# Varying a nanobody against the quinol monooxygenase YgiN

The target, YgiN from Alphaproteobacteria: MSKARLLVELDVIPDQADAFVAMFLSEFVSRSRTEDGCEQYELWRDPANPAKMTIIEVWRDQAALDVHLSQSWFGDWAPKMEAMQATPLVVRALASVED

The starting nanobody: EVQLVESGGGLVQPGGSLRLSCAASGFTLKYYAMSWVRQAPGKGLEWIGRIALYDITAYNPSLKSLVTISRDNSKNTLYLQMNSLRAEDTATYYCARVKGAGGGTPEAELKGLDYWGQGTTVTVSS

The predicted pose of the binder on its target:
């Protein structure tokens, strides 16, 4: 089974960037990491522009990612996340060349 | 309050196409995964497919070539496009919001649904 890997890019409204990090760690990272098949779930930010961020996700397989993308708690918090975004999410599904 | 209202059902000839709609209210559709389910007369529920975050879709393998799920988030509306309809596609069609992971089987997908519409009836007959 090949892993499911996502890079999810976004720009946050600059004066809300630290609040976004706190909310994202508390509500998204904590929950996602408890899911079966979650191998990596992190938020990274560009040190030259701290409002530019990337979510790094690795899931055991596509089925595990499909489960993650169907969780209703994501919908409970997504409006707050979107209110802090300056740009829409850009989702990149990738494969490691070593898969 | 969360509400789902299906529409677009009716009589269609074999070989025809039909697009069903599901108008959602009380929640913002784009933030939730949604499924279509059908029930033919005298049969059990059959999971058709799901659209999840980032508009990623999954379908019941037995129906994959016949159906397409999409949504228009500006209208808070979910769609089911059905093509090449047959008499066996006669059923009541429901949309439903996904509560949690369906995962492994069509039966598991059915158990993961928390809010259902009332259904719209499609009859495929010459």
């Amino acid at each position: 089974m090949s892993k499911a890997r996502l890079l999810v890019e976004l720009d946050v409204i600059p004066d809300q960037a630290d609040a976004f990090v706190a909310m994202f760690l508390s509500e998204f990272v904590s929950r996602s990491r408890t899911e079966d098949g979650c191998e990596q779930y992190e938020l990274w930010r560009d040190p030259a522009n701290p409002a530019k961020m990337t979510i790094i996700e690795v899931w055991r397989d596509q089925a595990a990612l499909d489960v993650h993308l169907s969780q209703s708690w994501f919908g409970d918090w997504a409006p707050k996340m979107e209110a802090m975004q300056a740009t829409p999410l850009v989702v990149r599904a990738l494969a490691s060349v070593e898969d | 309050e969360v509400q789902l209202v299906e529409s677009g059902g009716g009589l269609v000839q074999p070989g025809g196409s039909l697009r069903l709609s599901c108008a959602a209210s009380g929640f913002t559709l784009k933030y939730y995964a949604m499924s279509w389910v059908r029930q033919a007369p005298g049969k059990g529920l059959e999971w058709i497919g799901r659209i999840a975050l980032y508009d990623i879709t999954a379908y019941n393998p037995s129906l994959k070539s016949l159906v397409t799920i999409s949504r228009d988030n500006s209208k808070n509306t979910l769609y089911l496009q059905m093509n090449s309809l047959r008499a066996e596609d006669t059923a009541t069609y429901y949309c439903a919001r996904v509560k949690g992971a369906g995962g492994g089987t069509p039966e598991a997908e059915l158990k993961g649904l928390d809010y259902w519409g009332q259904g719209t009836t499609v009859t495929v007959s010459s």

The site was a mostly helical surface of YgiN. The nanobody's CDR1 lay along the target from Ser70 to Glu82, CDR2 gathered around the hydrophobic target residue Leu69, and Lys99 of CDR3 made a backbone hydrogen bond with target Ser72. Residues are numbered sequentially along each chain, without an antibody numbering scheme.

All structures, and all judgments of whether a mutation raised, lowered or preserved binding, were computed rather than measured. Each variant was built on and compared with the baseline, the best design up to that point.

## CDR1 and the CDR3 loop

Tyr31Trp changed a CDR1 residue that rested against target Ala78, Pro79 and Glu82 and hydrogen-bonded to Glu82. The mutation was predicted to be neutral and was not kept. Tryptophan covered the same residues without the hydrogen bond, suggesting that an aromatic face mattered more than the hydroxyl.

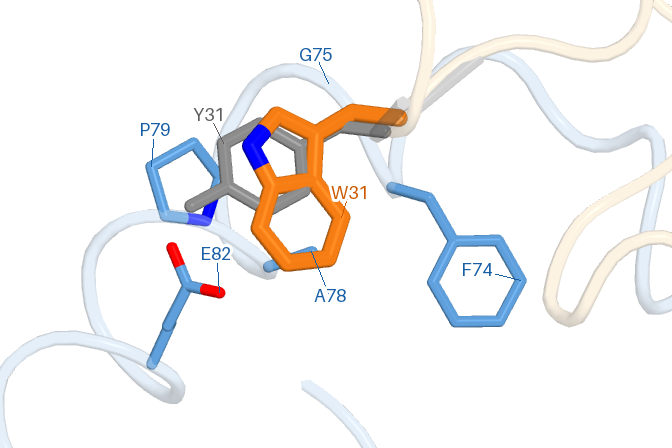
Tyr31Trp, with the old side chain in gray, the new one in orange, and target residues including Ala78, Pro79 and Glu82 in blue. Each close-up shows one of several predicted models, with close polar atoms joined by dashes; the text follows the consensus of the predictions, so the two can differ.

Glu109Gln removed a charge from a CDR3 residue with no stable target contact. Predicted affinity was about the same, so the baseline stayed. Glutamine also remained off the target. Elsewhere, binder Arg50 gained a salt bridge to target Asp66 and binder Tyr54 reached target Val8, without evident benefit.

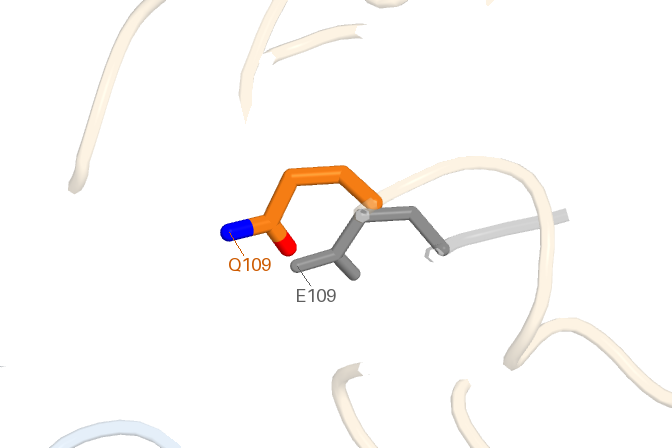
Glu109Gln, with no target residue near enough to be drawn.

Val98Asn put an amide where a CDR3 valine grazed target Ser70 and Ser72. The modelled interaction held steady, and valine was retained. Asparagine brushed only Ser70, and binder Leu53 lost its backbone hydrogen bond to target Leu69, apparently at little cost.

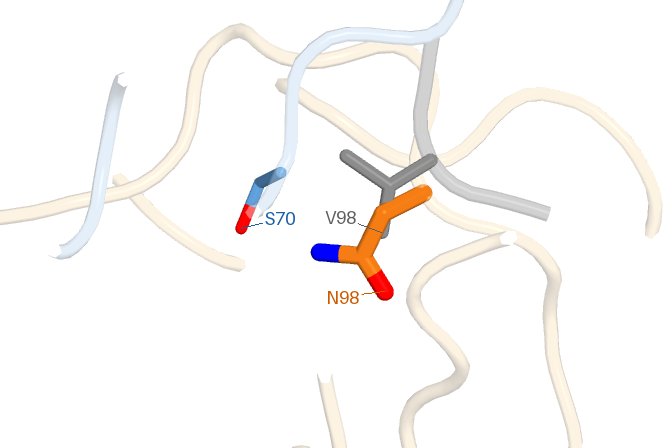
Val98Asn beside target Ser70.

Ala101Phe enlarged a CDR3 residue that had no lasting contact with YgiN. It was expected neither to help nor to hurt, and was set aside. The ring found no steady partner either, and hydrophobic bulk generally contributes only when it is buried.

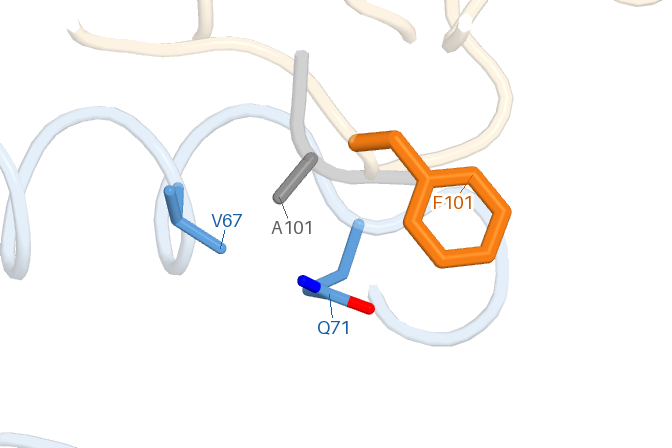
Ala101Phe near target Val67 and Gln71.

Tyr31Lys exchanged the ring lying on target Ala78, Pro79 and Glu82 for a flexible, positive side chain. Predicted affinity was far lower, and tyrosine stayed. The variant could not be placed reliably on the target. Any attraction to Glu82 probably failed to make up for the lost flat surface.

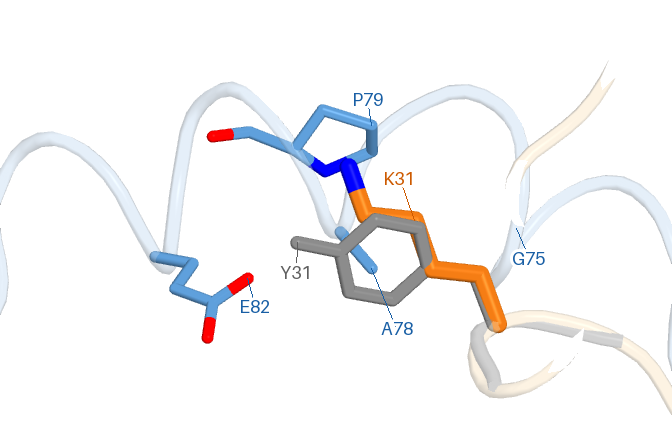
Tyr31Lys laid onto the baseline pose, near target Ala78, Pro79 and Glu82.

Gly102Pro stiffened CDR3 at a glycine with no consistent target contact. This was predicted to be neutral and was not carried forward. Proline did settle against target Val67 and Ser70, but constraining the loop may have offset that packing.

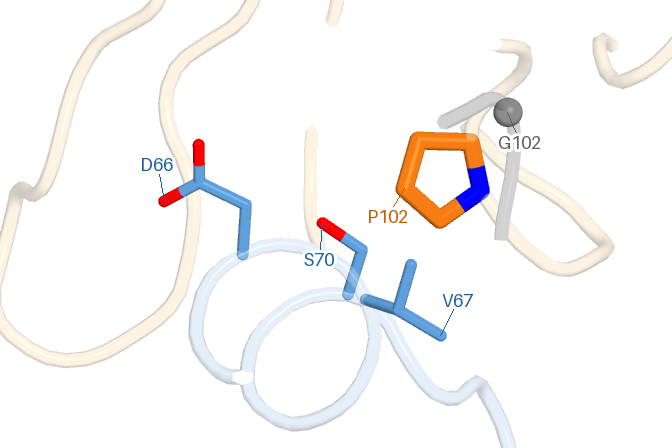
Gly102Pro with target Asp66, Val67 and Ser70.

Tyr31Ile placed a branched aliphatic side chain where tyrosine met target Ala78, Pro79 and Glu82. The modelled interaction got much weaker, leaving the baseline unchanged. No dependable binding geometry emerged. Since tryptophan had been tolerated, the patch seemed to need the breadth of a ring as well as hydrophobicity.

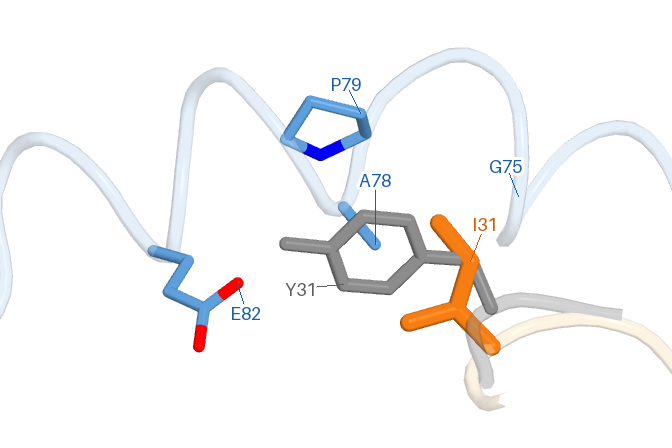
Tyr31Ile superimposed on the baseline pose, by target Ala78, Pro79 and Glu82.

## Around target Leu69, Ser70 and Ser72

Tyr31Leu+Ala33Asp+Gly100Arg altered the same tyrosine, an alanine resting on target Ser70, and a glycine skimming target Ser70 and Gln71. The combination was predicted to be strongly deleterious and was dropped. There was no trustworthy pose to inspect. Loss of the ring could explain the result, but either new charge might also have contributed.

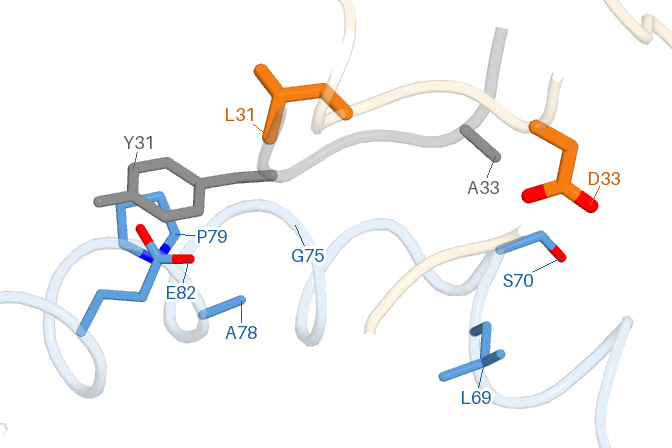
Tyr31Leu+Ala33Asp from this variant, with target Ser70, Ala78, Pro79 and Glu82.

Val98Thr replaced the valine at the edge of target Ser70 and Ser72 with a polar residue of similar shape. Predicted affinity hardly moved, and valine remained. Threonine kept both faint contacts. Like the asparagine variant, this suggested that the position tolerated modest polar side chains.

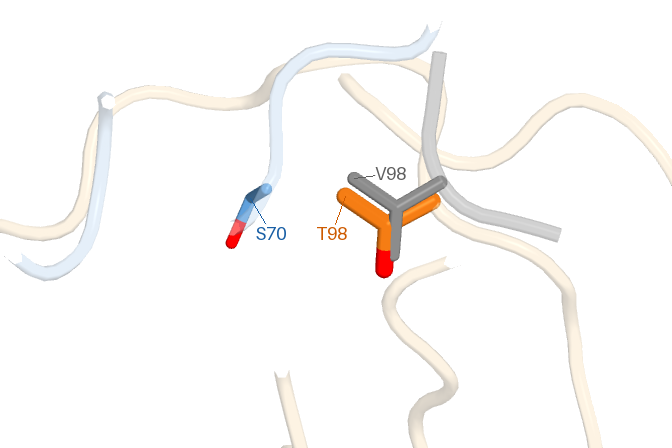
Val98Thr next to target Ser70.

Tyr32Glu+Ala33Val+Tyr54Phe changed binder Tyr32, which lay on target Ser72 and Gly75, along with Ala33 on target Ser70 and Tyr54 on target Leu69 and Val91. Together they were expected to hurt, and none was kept. The variant's placement was uncertain. Trading an interface ring for a carboxylate was a plausible cause, although the mutations were not separated.

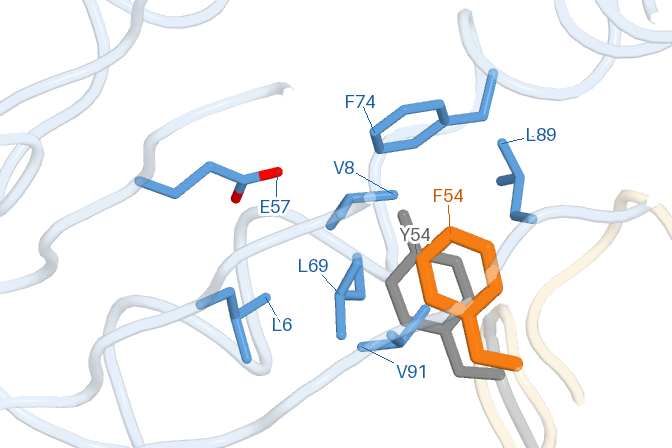
Tyr54Phe from this variant, among target residues including Val8, Leu69, Phe74 and Val91.

Gly100Ser added a small side chain where CDR3 lightly met target Ser70 and Gln71. Predicted affinity was higher, and this variant became the baseline. Serine only grazed Gln71, while binder Tyr54 lost target Val91 and binder Lys99 lost part of its hydrogen bonding to target Ser72. These contacts did not explain the gain, though serine may have steadied the loop.

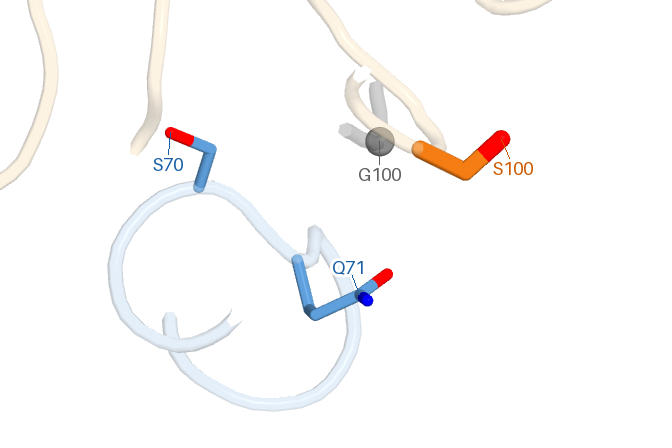
Gly100Ser alongside target Ser70 and Gln71.

Tyr31Phe+Tyr32Ser+Ala52Thr spanned CDR1 and CDR2. In the new baseline, Tyr31 touched target Gly75 as well as its earlier partners, Tyr32 covered target Ser72, Gly75 and Asp76 with a hydrogen bond to Asp76, and Ala52 met target Ser70. The modelled interaction got far weaker, so the variant was discarded.

Phenylalanine kept most of the packing but no hydrogen bond, serine had no stable contact, and threonine leaned on target Leu69. The hydrogen bonds from binder Arg50 to target Ser70 and from the Lys99 backbone to target Ser72 also vanished. Loss of Tyr32 was a likely contributor, but was not tested alone.

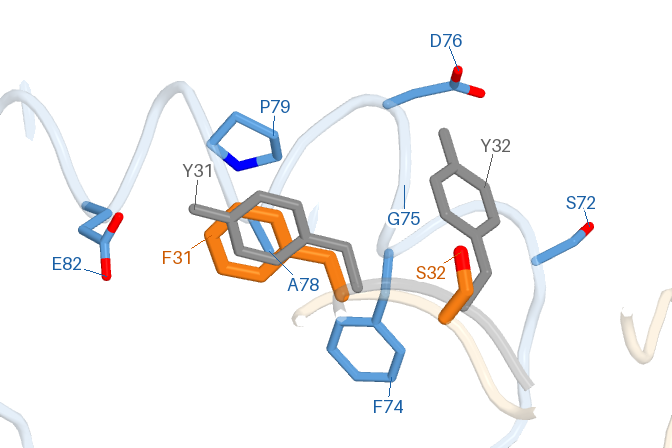
Tyr31Phe+Tyr32Ser from this variant, with target Ser72, Gly75, Asp76, Pro79 and Glu82.

## Around target Asp66 and Val67

Gly103Tyr put a large ring on a CDR3 position that had only brushed target Val67. It was predicted to be beneficial and joined the baseline. Tyrosine lay across target Ala63, Ala64 and Val67 and hydrogen-bonded to both the backbone and side chain of target Asp36. This small hydrophobic patch with a polar rim probably suited a ring tipped with a hydroxyl.

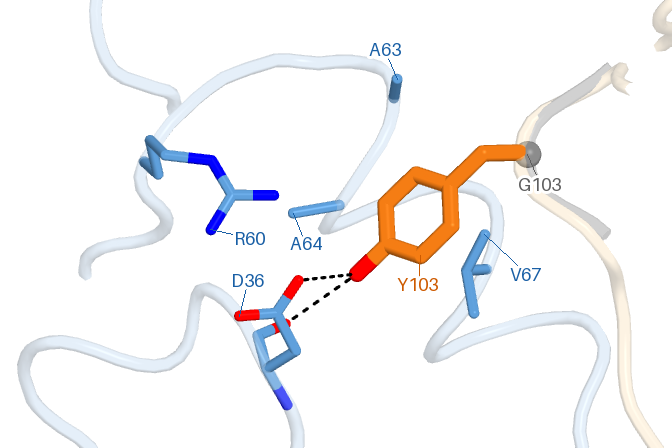
Gly103Tyr with target Asp36, Ala63, Ala64 and Val67.

Ala52His+Ile56Val+Tyr103Glu replaced that tyrosine, together with the CDR2 alanine on target Ser70 and an isoleucine now resting on target Asp66. The modelled interaction got stronger, and all three mutations were carried forward.

Histidine hydrogen-bonded to Asp66 and fitted against target Asp66, Leu69 and Ser70, whereas valine scarcely reached Asp66. Glutamate kept contact with target Val67 and formed a salt bridge with target Arg60, though it sat near the like charges of target Asp36 and Asp61. The new contacts may have outweighed the lost ones, but no single mutation could be credited.

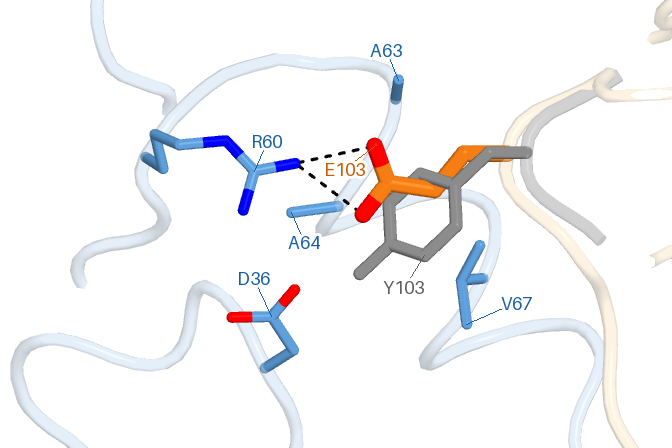
Tyr103Glu from this variant, near target Asp36, Arg60 and Val67.

## Across the three CDRs

Tyr31Ile was made again in this new background, where the tyrosine covered target Gly75, Ala78, Pro79 and Glu82 and still hydrogen-bonded to Glu82. Predicted affinity was much lower, and tyrosine was retained. Again there was no convincing pose, suggesting that the changes in CDR2 and CDR3 had not relieved the dependence on this ring.

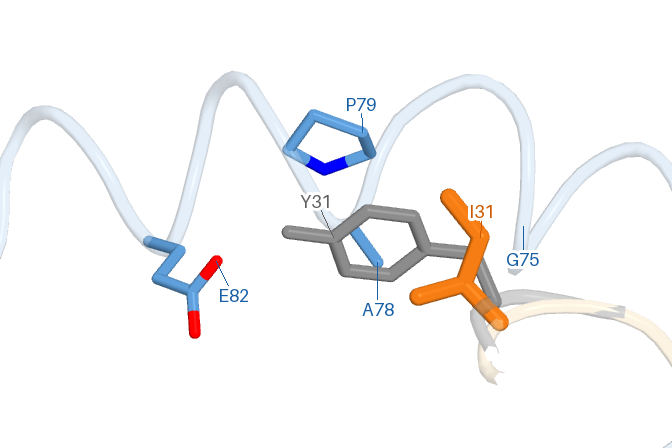
Tyr31Ile overlaid on the baseline pose, with target Gly75, Ala78, Pro79 and Glu82.

His52Asn shrank the residue that hydrogen-bonded to target Asp66 and also touched Leu69 and Ser70. The change was predicted to be neutral, so histidine stayed. Asparagine kept Leu69 and Ser70 but lost Asp66, while binder Leu53 regained its backbone hydrogen bond to Leu69. The bond to Asp66 was perhaps dispensable, or else compensated for.

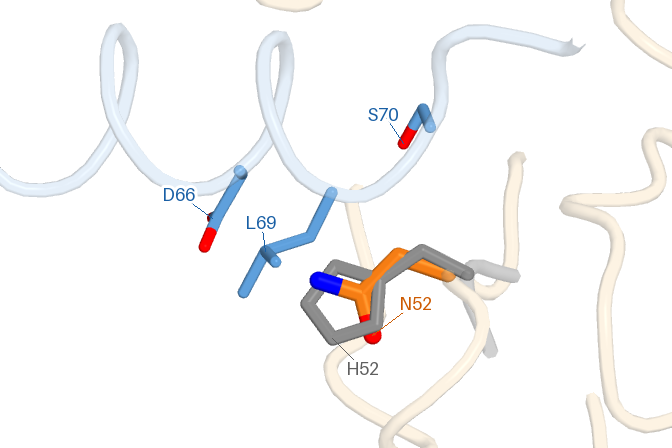
His52Asn facing target Asp66, Leu69 and Ser70.

Ser100Asp introduced a charge where serine just reached target Gln71. Expected binding was essentially unchanged, and serine was kept. Both the aspartate and the backbone of binder Ala101 hydrogen-bonded to Gln71. Such surface bonds may merely have replaced bonds to water.

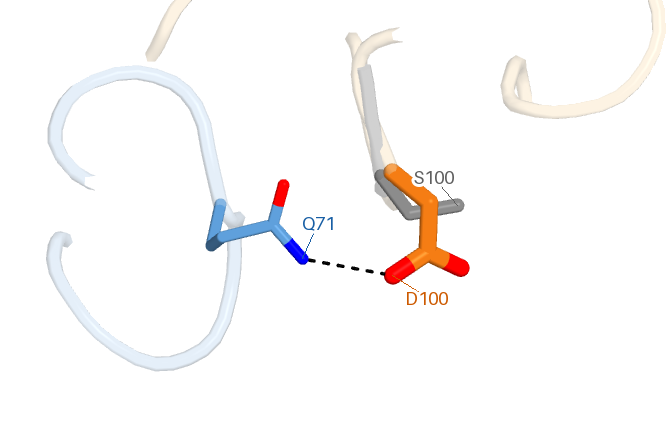
Ser100Asp beside target Gln71.

## The whole interface

The best design carried Ala52His+Ile56Val+Gly100Ser+Gly103Glu relative to the start, and its predicted affinity was far higher, with a confidently modelled interface.

Its sequence: EVQLVESGGGLVQPGGSLRLSCAASGFTLKYYAMSWVRQAPGKGLEWIGRIHLYDVTAYNPSLKSLVTISRDNSKNTLYLQMNSLRAEDTATYYCARVKSAGEGTPEAELKGLDYWGQGTTVTVSS

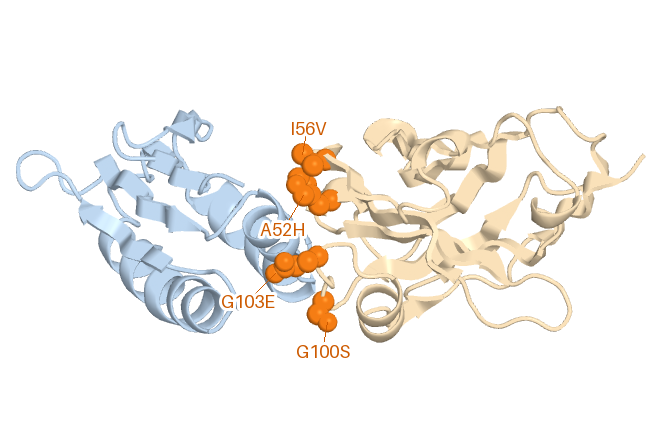
The final complex, with YgiN in pale blue, the nanobody in pale orange, and side chains that differ from the start as orange spheres.

The predictions favored an aromatic residue at binder position 31, either tyrosine or tryptophan, over target Ala78, Pro79 and Glu82. They also favored keeping binder Tyr32 against target Ser72, Gly75 and Asp76, and the small Ala33 against target Ser70, although that evidence came only from combined mutations.

In CDR2, the hydrophobic Leu53 and Tyr54 covered target Leu69, and histidine or asparagine served about equally at position 52. Hydrogen bonds from binder Arg50 to target Ser70 and from the Lys99 backbone to target Ser72 completed the center of the interface. In CDR3, the predictions favored serine or aspartate at position 100, and a side chain at 103 that reached the surface around target Val67: tyrosine, or glutamate when accompanied by His52 and Val56.

The main changes to avoid were an aliphatic or positive residue at position 31 and combinations that removed Tyr32. Bulk that met no target surface brought no predicted gain, and an added hydrogen bond did not guarantee one.